Antibody substitutions against a Corynebacterium XRE family transcriptional regulator

This site asks an antibody to cover nonpolar side chains and exposed backbone while accommodating the acidic and basic residues among them. A group that suits one patch can therefore land beside a neighbour that repels it or lacks a partner. The target is an XRE family transcriptional regulator from Corynebacterium, possibly a single domain of it, and the binder is an antibody Fv.

Target sequence: MMDTISAPRFRVRPGVLDHIMRTRRLQTEEQLAAALGTNVDRLGDMRAGAPVTARMALHIATLQGDGDFIAGYCEPIAA

Starting design: VH: DVQLQESGPSLVKPSQTLSLTCSVTGDSIDNHFWSWIRKFPGNRLEYMGYVFYGDIKKYNPSLKSRISITRDTSKNQYYLDLNSVTTEDTATYYCANQDGEYWGQGTLVTVSA VL: DIVLTQSPATLSVTPGNSVSLSCRASQSVDTSLHWYQQKSHESPRLLIKYASTLQSGIPSRFRGRGRGTRFRLSINSVETEDFGMYFCQQLLRSPPTFGGGTKLEIK

Folding the sequences together gives this model.
């Protein structure tokens, strides 16, 4: 069975997390993790390309004031 | 070796709906954000919107209620519908993935009475 | 919408010389800016992703630089196959907009 019911998974695009820090004036990884609703270890994984959920991808777009424009901040991970 | 091919009419009358198909081979359409881009006479490019698996999509606000982008995984195709066209919609229409790695050949659509 | 202003509109060059094309954004796009080449009757061809990442199959004479609002595409020692249109595109904010293009033509 093709897994058409799998939730899509994403990778945060290069530079996006640092851009969020600049635009929201966040100084530390702890502050960025708090803004994303996660922890520093998970944030480090995200910086290294670990998969994130569609919910996290949407949250990132929202933090940038771009509503639900996921494609600007994340790229899909092939199934 | 992902390949994209646009198909559809080359002539559409004003007030009608412009409908195009992008056929994708070499990968599943579930693996990329898929977009439509058009090039007007005079070399102006306009991003129209994208669609993705899981009902994830976004359209250029300039096209707002006129545009619909849909997809059919079983055919590995995605589609453009642009309603209520005018002569100002005359352009070459391209399908492409969001990052611009793969493009179709482009299809000229002329809107004329 | 983020406006991308490309300059010059037309750039005439003798093959063998080097050129630099400019793209300015009306607000910061960080490094989310791609460069495309489009020759007559062809589809756009992706040259550079993320301001500076040269794509596979693109000659090393192409180089991208920039961050924020100011970006440049350099072509070292232009070859006859390089003539055509060049576009920048920002992909950070909806809608992803294109610049108006620079036409690179033989002098």
């Amino acid at each position: 069975m093709m897994d058409t019911i799998s939730a899509p998974r994403f990778r945060v695009r290069p530079g996006v997390l640092d851009h969020i820090m600049r635009t929201r004036r966040l100084q530390t990884e702890e502050q960025l993790a708090a803004a994303l609703g996660t922890n520093v270890d998970r944030l480090g994984d995200m910086r290294a390309g670990a998969p994130v959920t569609a919910r996290m991808a949407l949250h990132i777009a929202t933090l940038q004031g771009d509503g639900d424009f996921i494609a600007g901040y994340c790229e899909p991970i092939a199934a | 070796d992902v390949q994209l091919q646009e198909s559809g009419p080359s002539l559409v009358k004003p007030s009608q709906t412009l409908s195009l198909t992008c056929s994708v081979t070499g990968d599943s359409i579930d693996n990329h954000f898929w977009s439509w881009i058009r090039k007007f006479p005079g070399n102006r490019l306009e991003y129209m919107g994208y669609v993705f698996y899981g009902d994830i999509k976004k359209y250029n606000p300039s096209l707002k209620s006129r545009i619909s982008i849909t997809r059919d995984t079983s055919k590995n195709q995605y589609y453009l519908d642009l309603n209520s066209v005018t002569t100002e919609d005359t352009a070459t229409y391209y399908c492409a993935n969001q990052d611009g790695e793969y493009w179709g050949q482009g299809t000229l659509v002329t809107v004329s009475a | 919408d983020i406006v991308l202003t490309q300059s010059p509109a037309t750039l005439s060059v003798t093959p063998g010389n080097s050129v630099s094309l400019s793209c300015r954004a009306s607000q910061s796009v960080d490094t989310s800016l791609h460069w495309y080449q489009q020759k007559s009757h062809e589809s756009p061809r992706l040259l550079i992703k993320y301001a500076s990442t040269l794509q596979s199959g693109i000659p090393s004479r192409f180089r991208g630089r920039g961050r924020g609002t100011r970006f440049r595409l350099s072509i070292n020692s232009v070859e006859t196959e390089d003539f055509g249109m060049y576009f920048c595109q920002q992909l950070l904010r909806s809608p992803p907009t294109f610049g108006g293009g620079t036409k690179l033509e033989i002098k």

All structures and binding effects here come from computation, not from measurement. Residues marked heavy or light belong to the antibody, and numbering runs sequentially along each chain. Each mutant is made from the best design so far and compared with it.

1. On this prediction, changing light aspartate 30 to leucine would make binding weaker. In CDR-L1, the aspartate lies against target His19 and forms a salt bridge with target Arg22. Leucine keeps the histidine contact but cannot pair with arginine, which probably accounts for the loss, though some heavy chain hydrogen bonds also disappear. Aspartate stays.

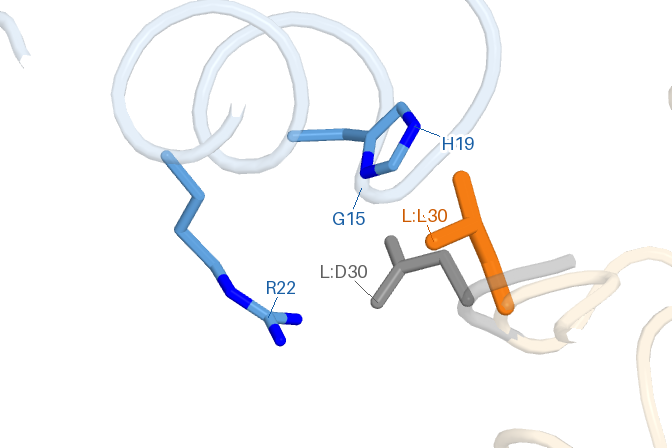
Light aspartate 30 to leucine near target Gly15, His19 and Arg22, with the old side chain gray, the new one orange and target residues blue. Only one of the repeated predictions is pictured each time, with dashes for its possible hydrogen bonds; the text counts only contacts that most of the models share.

2. In CDR-L3, light serine 94 to arginine is predicted to weaken binding. The serine rests on target Phe69, and its backbone hydrogen-bonds to target Asp66. Arginine retains the Phe69 contact, loses the hydrogen bond and forms no salt bridge with the nearby acids. Its bulk may displace the loop, and serine is retained.

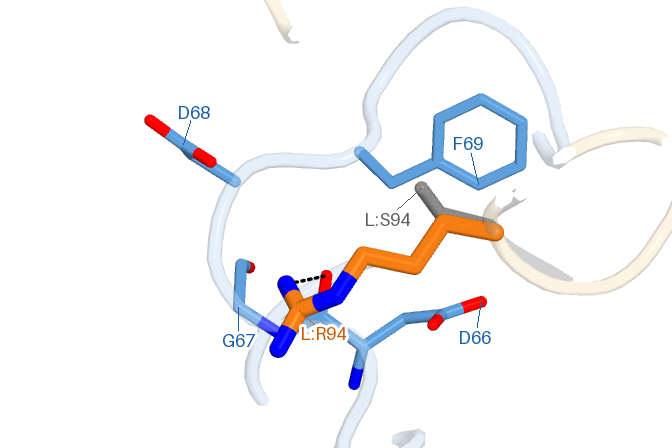
Light serine 94 to arginine, with target Asp66, Gly67, Asp68 and Phe69.

3. Our model estimates that heavy phenylalanine 33 to lysine greatly diminishes binding. This CDR-H1 ring sits against target Phe10, Ala71, Glu75 and Pro76. The mutant has no reliable bound position, so its contacts are unknown. A flexible, charged chain is probably a poor filler for this largely nonpolar patch, even with a glutamate nearby.

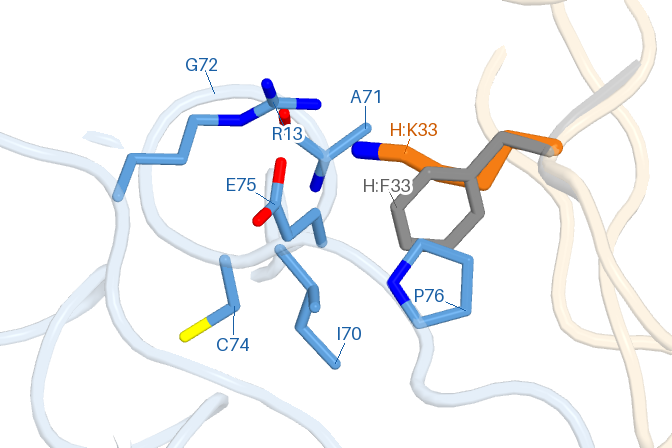
Heavy phenylalanine 33 to lysine, laid onto the earlier design's pose, with target Ile70, Ala71, Glu75 and Pro76.

4. The binder bearing heavy asparagine 31 to arginine is predicted to engage the target about as tightly as the best design so far. In CDR-H1, asparagine touches target Ala78 and hydrogen-bonds to the backbone of target Ala79. Arginine only grazes target Pro76 and Ala79. These contacts at the end of the target chain seem to contribute little, and the substitution is not kept.

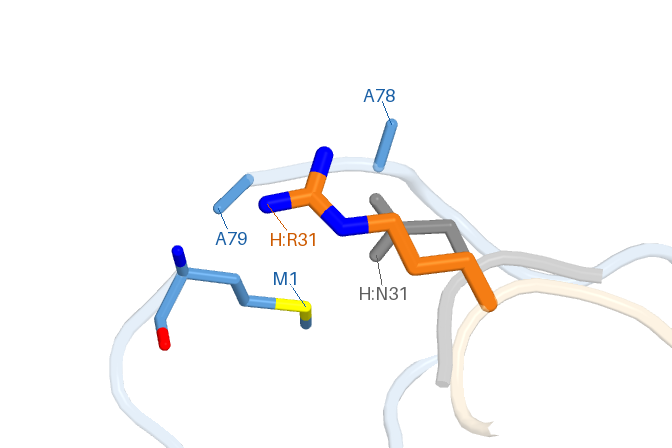
Heavy asparagine 31 to arginine, with target Met1, Ala78 and Ala79.

5. On this prediction, heavy phenylalanine 33 to threonine would make binding much weaker. The model cannot place this mutant with confidence. Threonine is short and partly polar, so it probably leaves empty much of the space that the ring fills between target Phe10, Ala71 and Pro76.

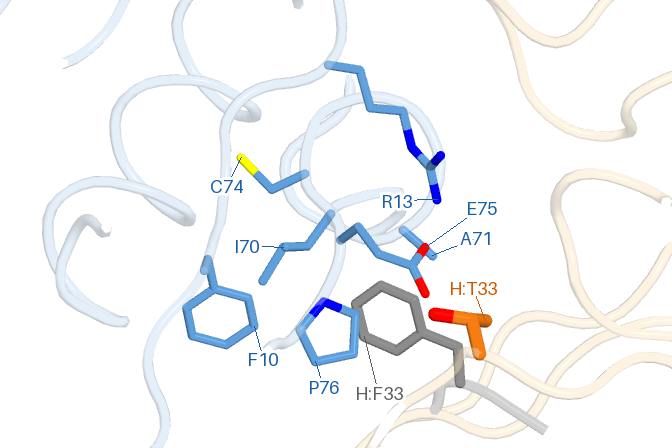
Heavy phenylalanine 33 to threonine, with target Phe10, Ala71 and Pro76.

6. In CDR-H1, heavy phenylalanine 33 to tryptophan is expected to weaken binding. The larger ring keeps target Phe10, Ala71 and Pro76, trades Glu75 for Ile70, and hydrogen-bonds to the backbone of Cys74. Meanwhile, heavy Tyr50 loses its hydrogen bond to the target Ala71 backbone, and heavy Ile56 loses touch with target Ile70. The extra bulk appears to come at the neighbours' expense.

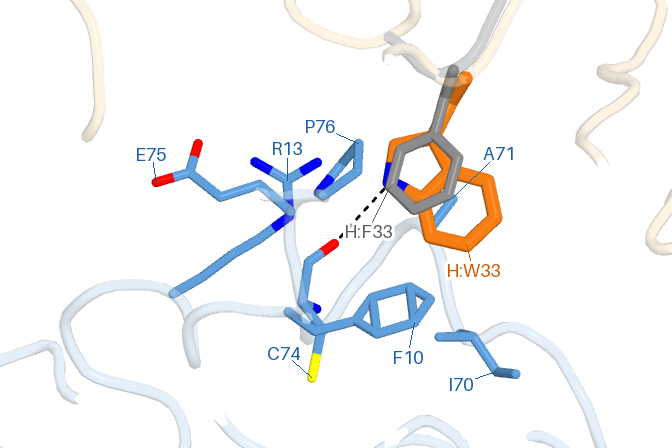
Heavy phenylalanine 33 to tryptophan, with target Phe10, Ile70, Ala71, Cys74 and Pro76.

7. Our model estimates that heavy phenylalanine 33 to isoleucine diminishes binding. Isoleucine still meets target Ala71 and Pro76 but no longer reaches Phe10 or Glu75. Being hydrophobic is apparently not enough here without the reach and flat face of the ring. Phenylalanine stays.

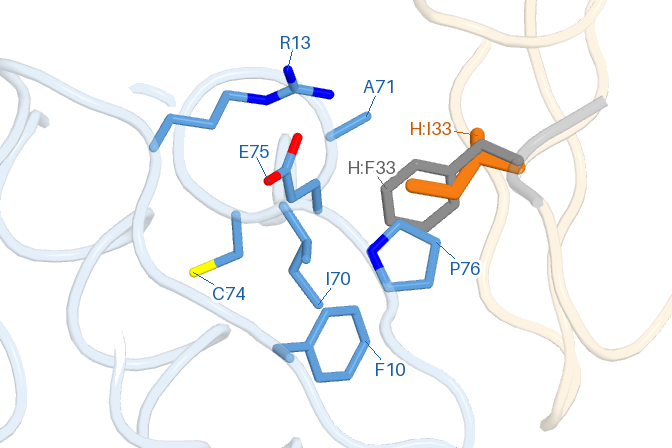
Heavy phenylalanine 33 to isoleucine, with target Phe10, Ala71, Glu75 and Pro76.

8. The binder bearing light tyrosine 50 to leucine is expected to hold the target about as tightly as the best design so far. This CDR-L2 tyrosine hydrogen-bonds to target Arg13 and leans on target Pro14. Leucine preserves only the proline contact, which suggests that the hydrogen bond adds little. Tyrosine is retained.

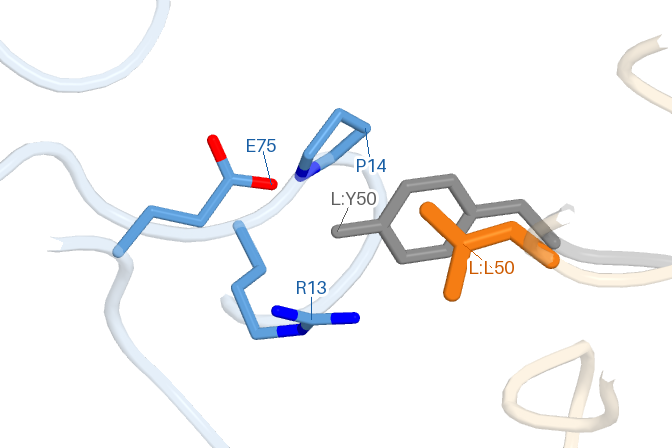
Light tyrosine 50 to leucine, with target Arg13, Pro14 and Glu75.

9. On this prediction, heavy aspartate 99 to asparagine would make binding stronger. The CDR-H3 aspartate forms a salt bridge with target Arg13 but also lies close to the like charge of target Glu75. Asparagine, similar in shape and neutral, still hydrogen-bonds to Arg13. Relief from repulsion probably outweighs the lost ion pair, and light Ser94 also gains a hydrogen bond to target Asp66. This mutant becomes the best design so far.

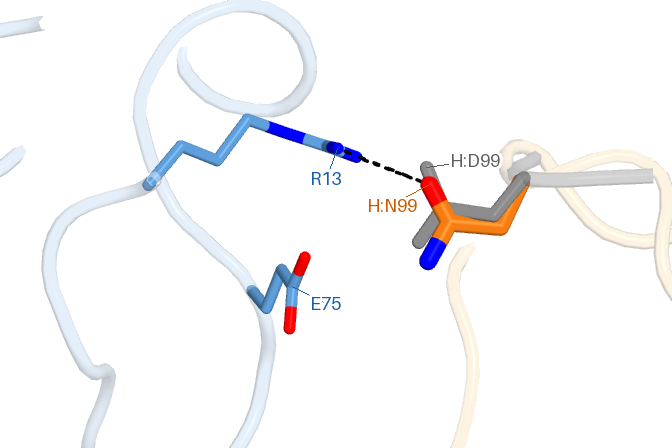
Heavy aspartate 99 to asparagine, with target Arg13 and Glu75.

10. In CDR-H2, heavy glycine 54 to phenylalanine is predicted to strengthen binding. Glycine has no side chain and makes no consistent contact, whereas the new ring lies against target Ala7 and Pro8. Other contacts are unchanged, so the gain likely comes from covering more nonpolar surface. The substitution is carried forward alongside heavy Asn99.

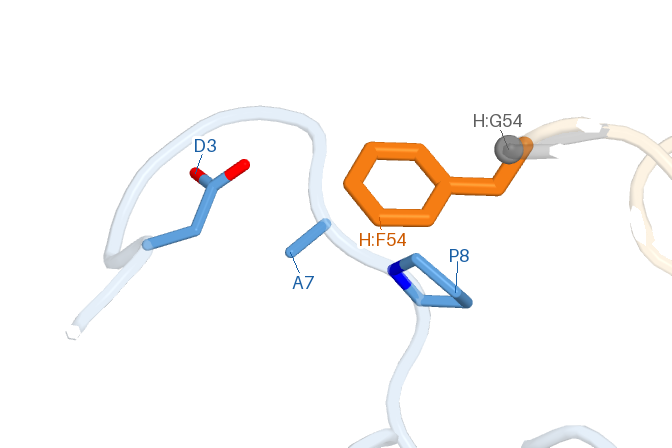
Heavy glycine 54 to phenylalanine, with target Asp3, Ala7 and Pro8.

11. Our model estimates that heavy glutamine 98 to threonine leaves binding about the same. The CDR-H3 glutamine rests on target Ala71, which the shorter threonine only brushes. Heavy Phe33 picks up target Ile70, and light Leu91 picks up target Phe69. Either these offset the loss or glutamine contributes little. The substitution is not adopted.

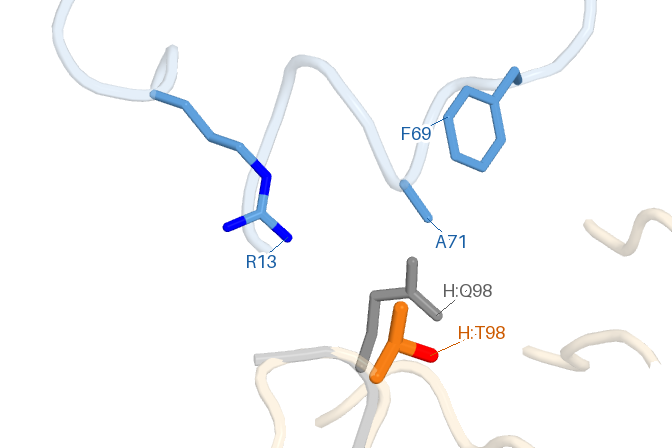
Heavy glutamine 98 to threonine, with target Arg13, Phe69 and Ala71.

12. The binder bearing heavy phenylalanine 33 to leucine is predicted to engage the target far less tightly than the best design so far. No dependable arrangement of the complex emerges. As with isoleucine, a branched aliphatic group seems unable to replace the ring against target Phe10, Ala71 and Pro76.

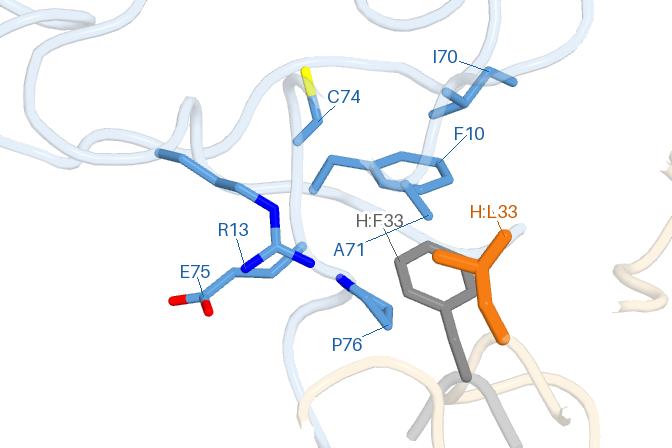
Heavy phenylalanine 33 to leucine, with target Phe10, Ala71 and Pro76.

13. On this prediction, heavy phenylalanine 33 to tryptophan, now alongside heavy Asn99 and Phe54, would make binding much weaker. Tryptophan again reaches target Ile70 and the Cys74 backbone, and heavy Ile56 again loses Ile70. Light Ser94 also loses its hydrogen bond to target Asp66, while heavy Tyr50 and light Tyr50 each gain a contact. Crowding remains plausible, but the contacts do not explain the larger penalty.

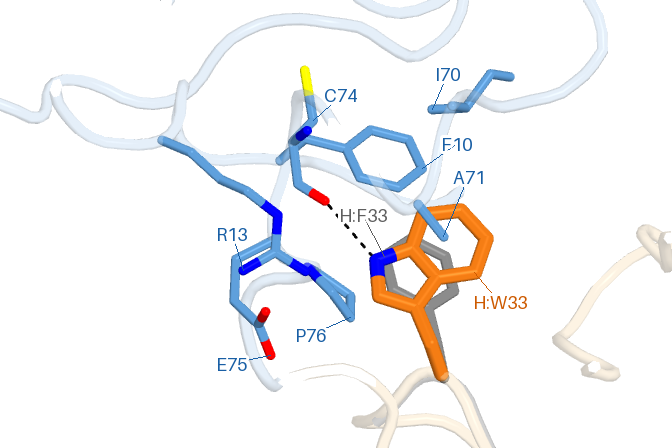
Heavy phenylalanine 33 to tryptophan, with target Phe10, Arg13, Ile70, Cys74 and Pro76.

14. In CDR-H3, heavy glutamine 98 to tryptophan is computed to strengthen binding. Where glutamine meets only target Ala71, the indole spreads over Arg13, Phe69, Ala71 and Gly72 and hydrogen-bonds to the Ala71 backbone. Heavy Phe33, Tyr50 and Phe54 also gain contacts. Filling this space seems to outweigh the losses, which include the salt bridge from heavy Lys58 to target Asp68 and the hydrogen bond from heavy Asn99 to target Arg13. Tryptophan is carried forward.

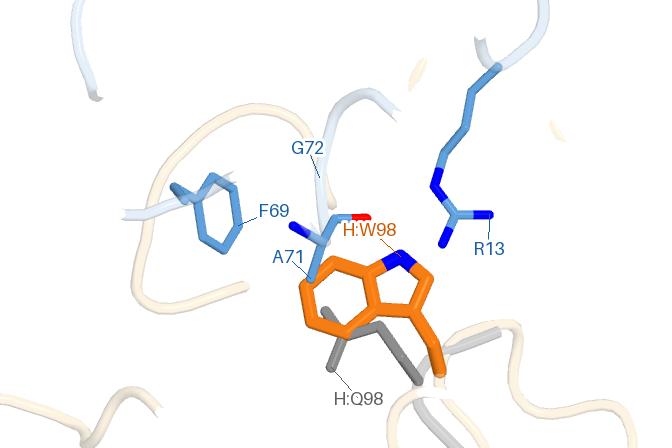
Heavy glutamine 98 to tryptophan, with target Arg13, Phe69, Ala71 and Gly72.

15. Our model estimates that light aspartate 30 to histidine sharply diminishes binding. Histidine touches target Gly15 and His19 but, like leucine, gives up the salt bridge with target Arg22. Light Arg93 also loses its hydrogen bonds to target Gln64 and Tyr73. The acid may matter all the more because light Arg67, in the framework, places another positive charge near target Arg22. Aspartate stays.

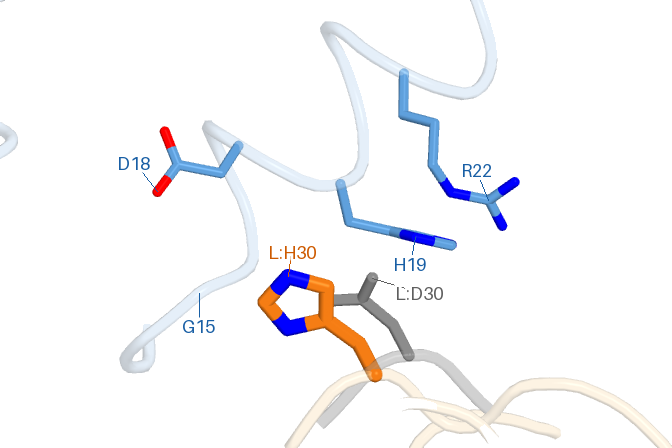
Light aspartate 30 to histidine, with target Gly15, Asp18, His19 and Arg22.

16. The binder bearing heavy phenylalanine 52 to isoleucine is expected to hold the target far less tightly than the best design so far. This CDR-H2 ring spans target Pro8, Phe10 and Pro76, while isoleucine reaches only Pro76. Gains elsewhere, including a restored salt bridge from heavy Lys58 to target Asp68, apparently cannot make up for the lost nonpolar packing.

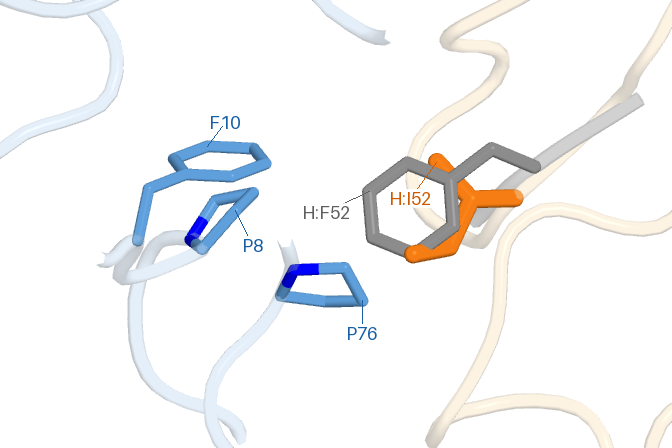
Heavy phenylalanine 52 to isoleucine, with target Pro8, Phe10 and Pro76.

17. On this prediction, heavy phenylalanine 52 to leucine would make binding much weaker. The mutant's placement is too uncertain to assign contacts. Together with isoleucine, it suggests that target Pro8, Phe10 and Pro76 need a broad aromatic face, a common partner for proline rings. Phenylalanine is retained.

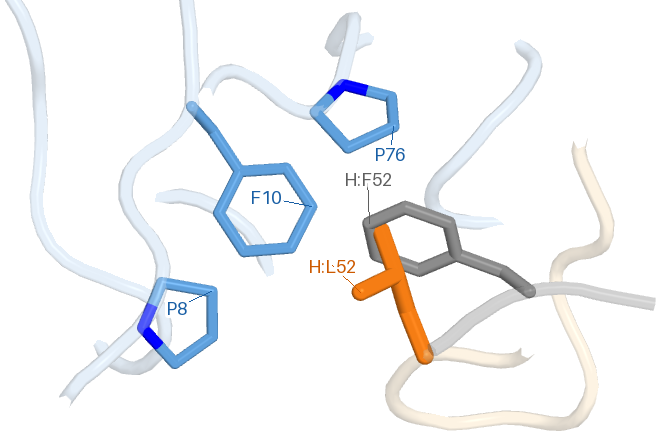
Heavy phenylalanine 52 to leucine, with target Pro8, Phe10 and Pro76.

The best design overall is mutant 14, which combines heavy aspartate 99 to asparagine, glycine 54 to phenylalanine and glutamine 98 to tryptophan. It is predicted to bind far better than the starting design, and its interface is modelled with confidence.

Final design: VH: DVQLQESGPSLVKPSQTLSLTCSVTGDSIDNHFWSWIRKFPGNRLEYMGYVFYFDIKKYNPSLKSRISITRDTSKNQYYLDLNSVTTEDTATYYCANWNGEYWGQGTLVTVSA VL: DIVLTQSPATLSVTPGNSVSLSCRASQSVDTSLHWYQQKSHESPRLLIKYASTLQSGIPSRFRGRGRGTRFRLSINSVETEDFGMYFCQQLLRSPPTFGGGTKLEIK

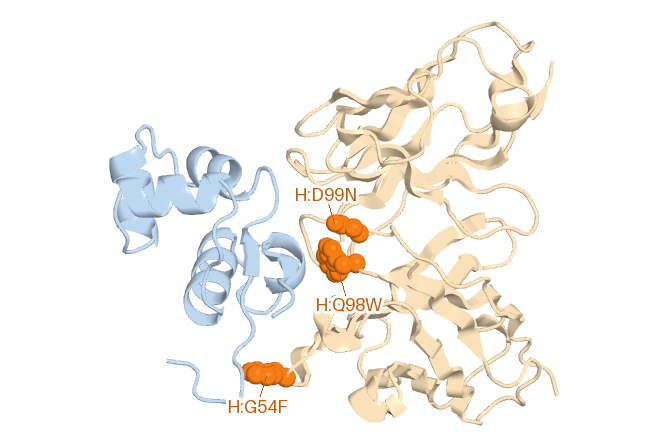
The whole final complex, with the target pale blue, the binder pale orange and the side chains that differ from the start as orange spheres.

For this target, the predictions favor aromatic side chains sized to their positions. Phenylalanines at heavy 33 and 52 appear to carry the core of the interface, around target Pro8, Phe10, Ala71 and Pro76. Phenylalanine at heavy 54 extends the coverage along target Ser6 to Pro8, and tryptophan at heavy 98 fills the space by target Arg13, Phe69, Ala71 and Gly72. Charge is best judged by all its neighbours: an acid is favored at light 30, facing target Arg22, but a neutral amide at heavy 99, near target Glu75. Heavy 31 and light 50 tolerate the substitutions tried, without predicted gain.

The predictions argue against aliphatic replacements at heavy 33 or 52, against lysine, threonine or the larger tryptophan at heavy 33, against removing the acid at light 30, and against arginine in place of the small serine at light 94.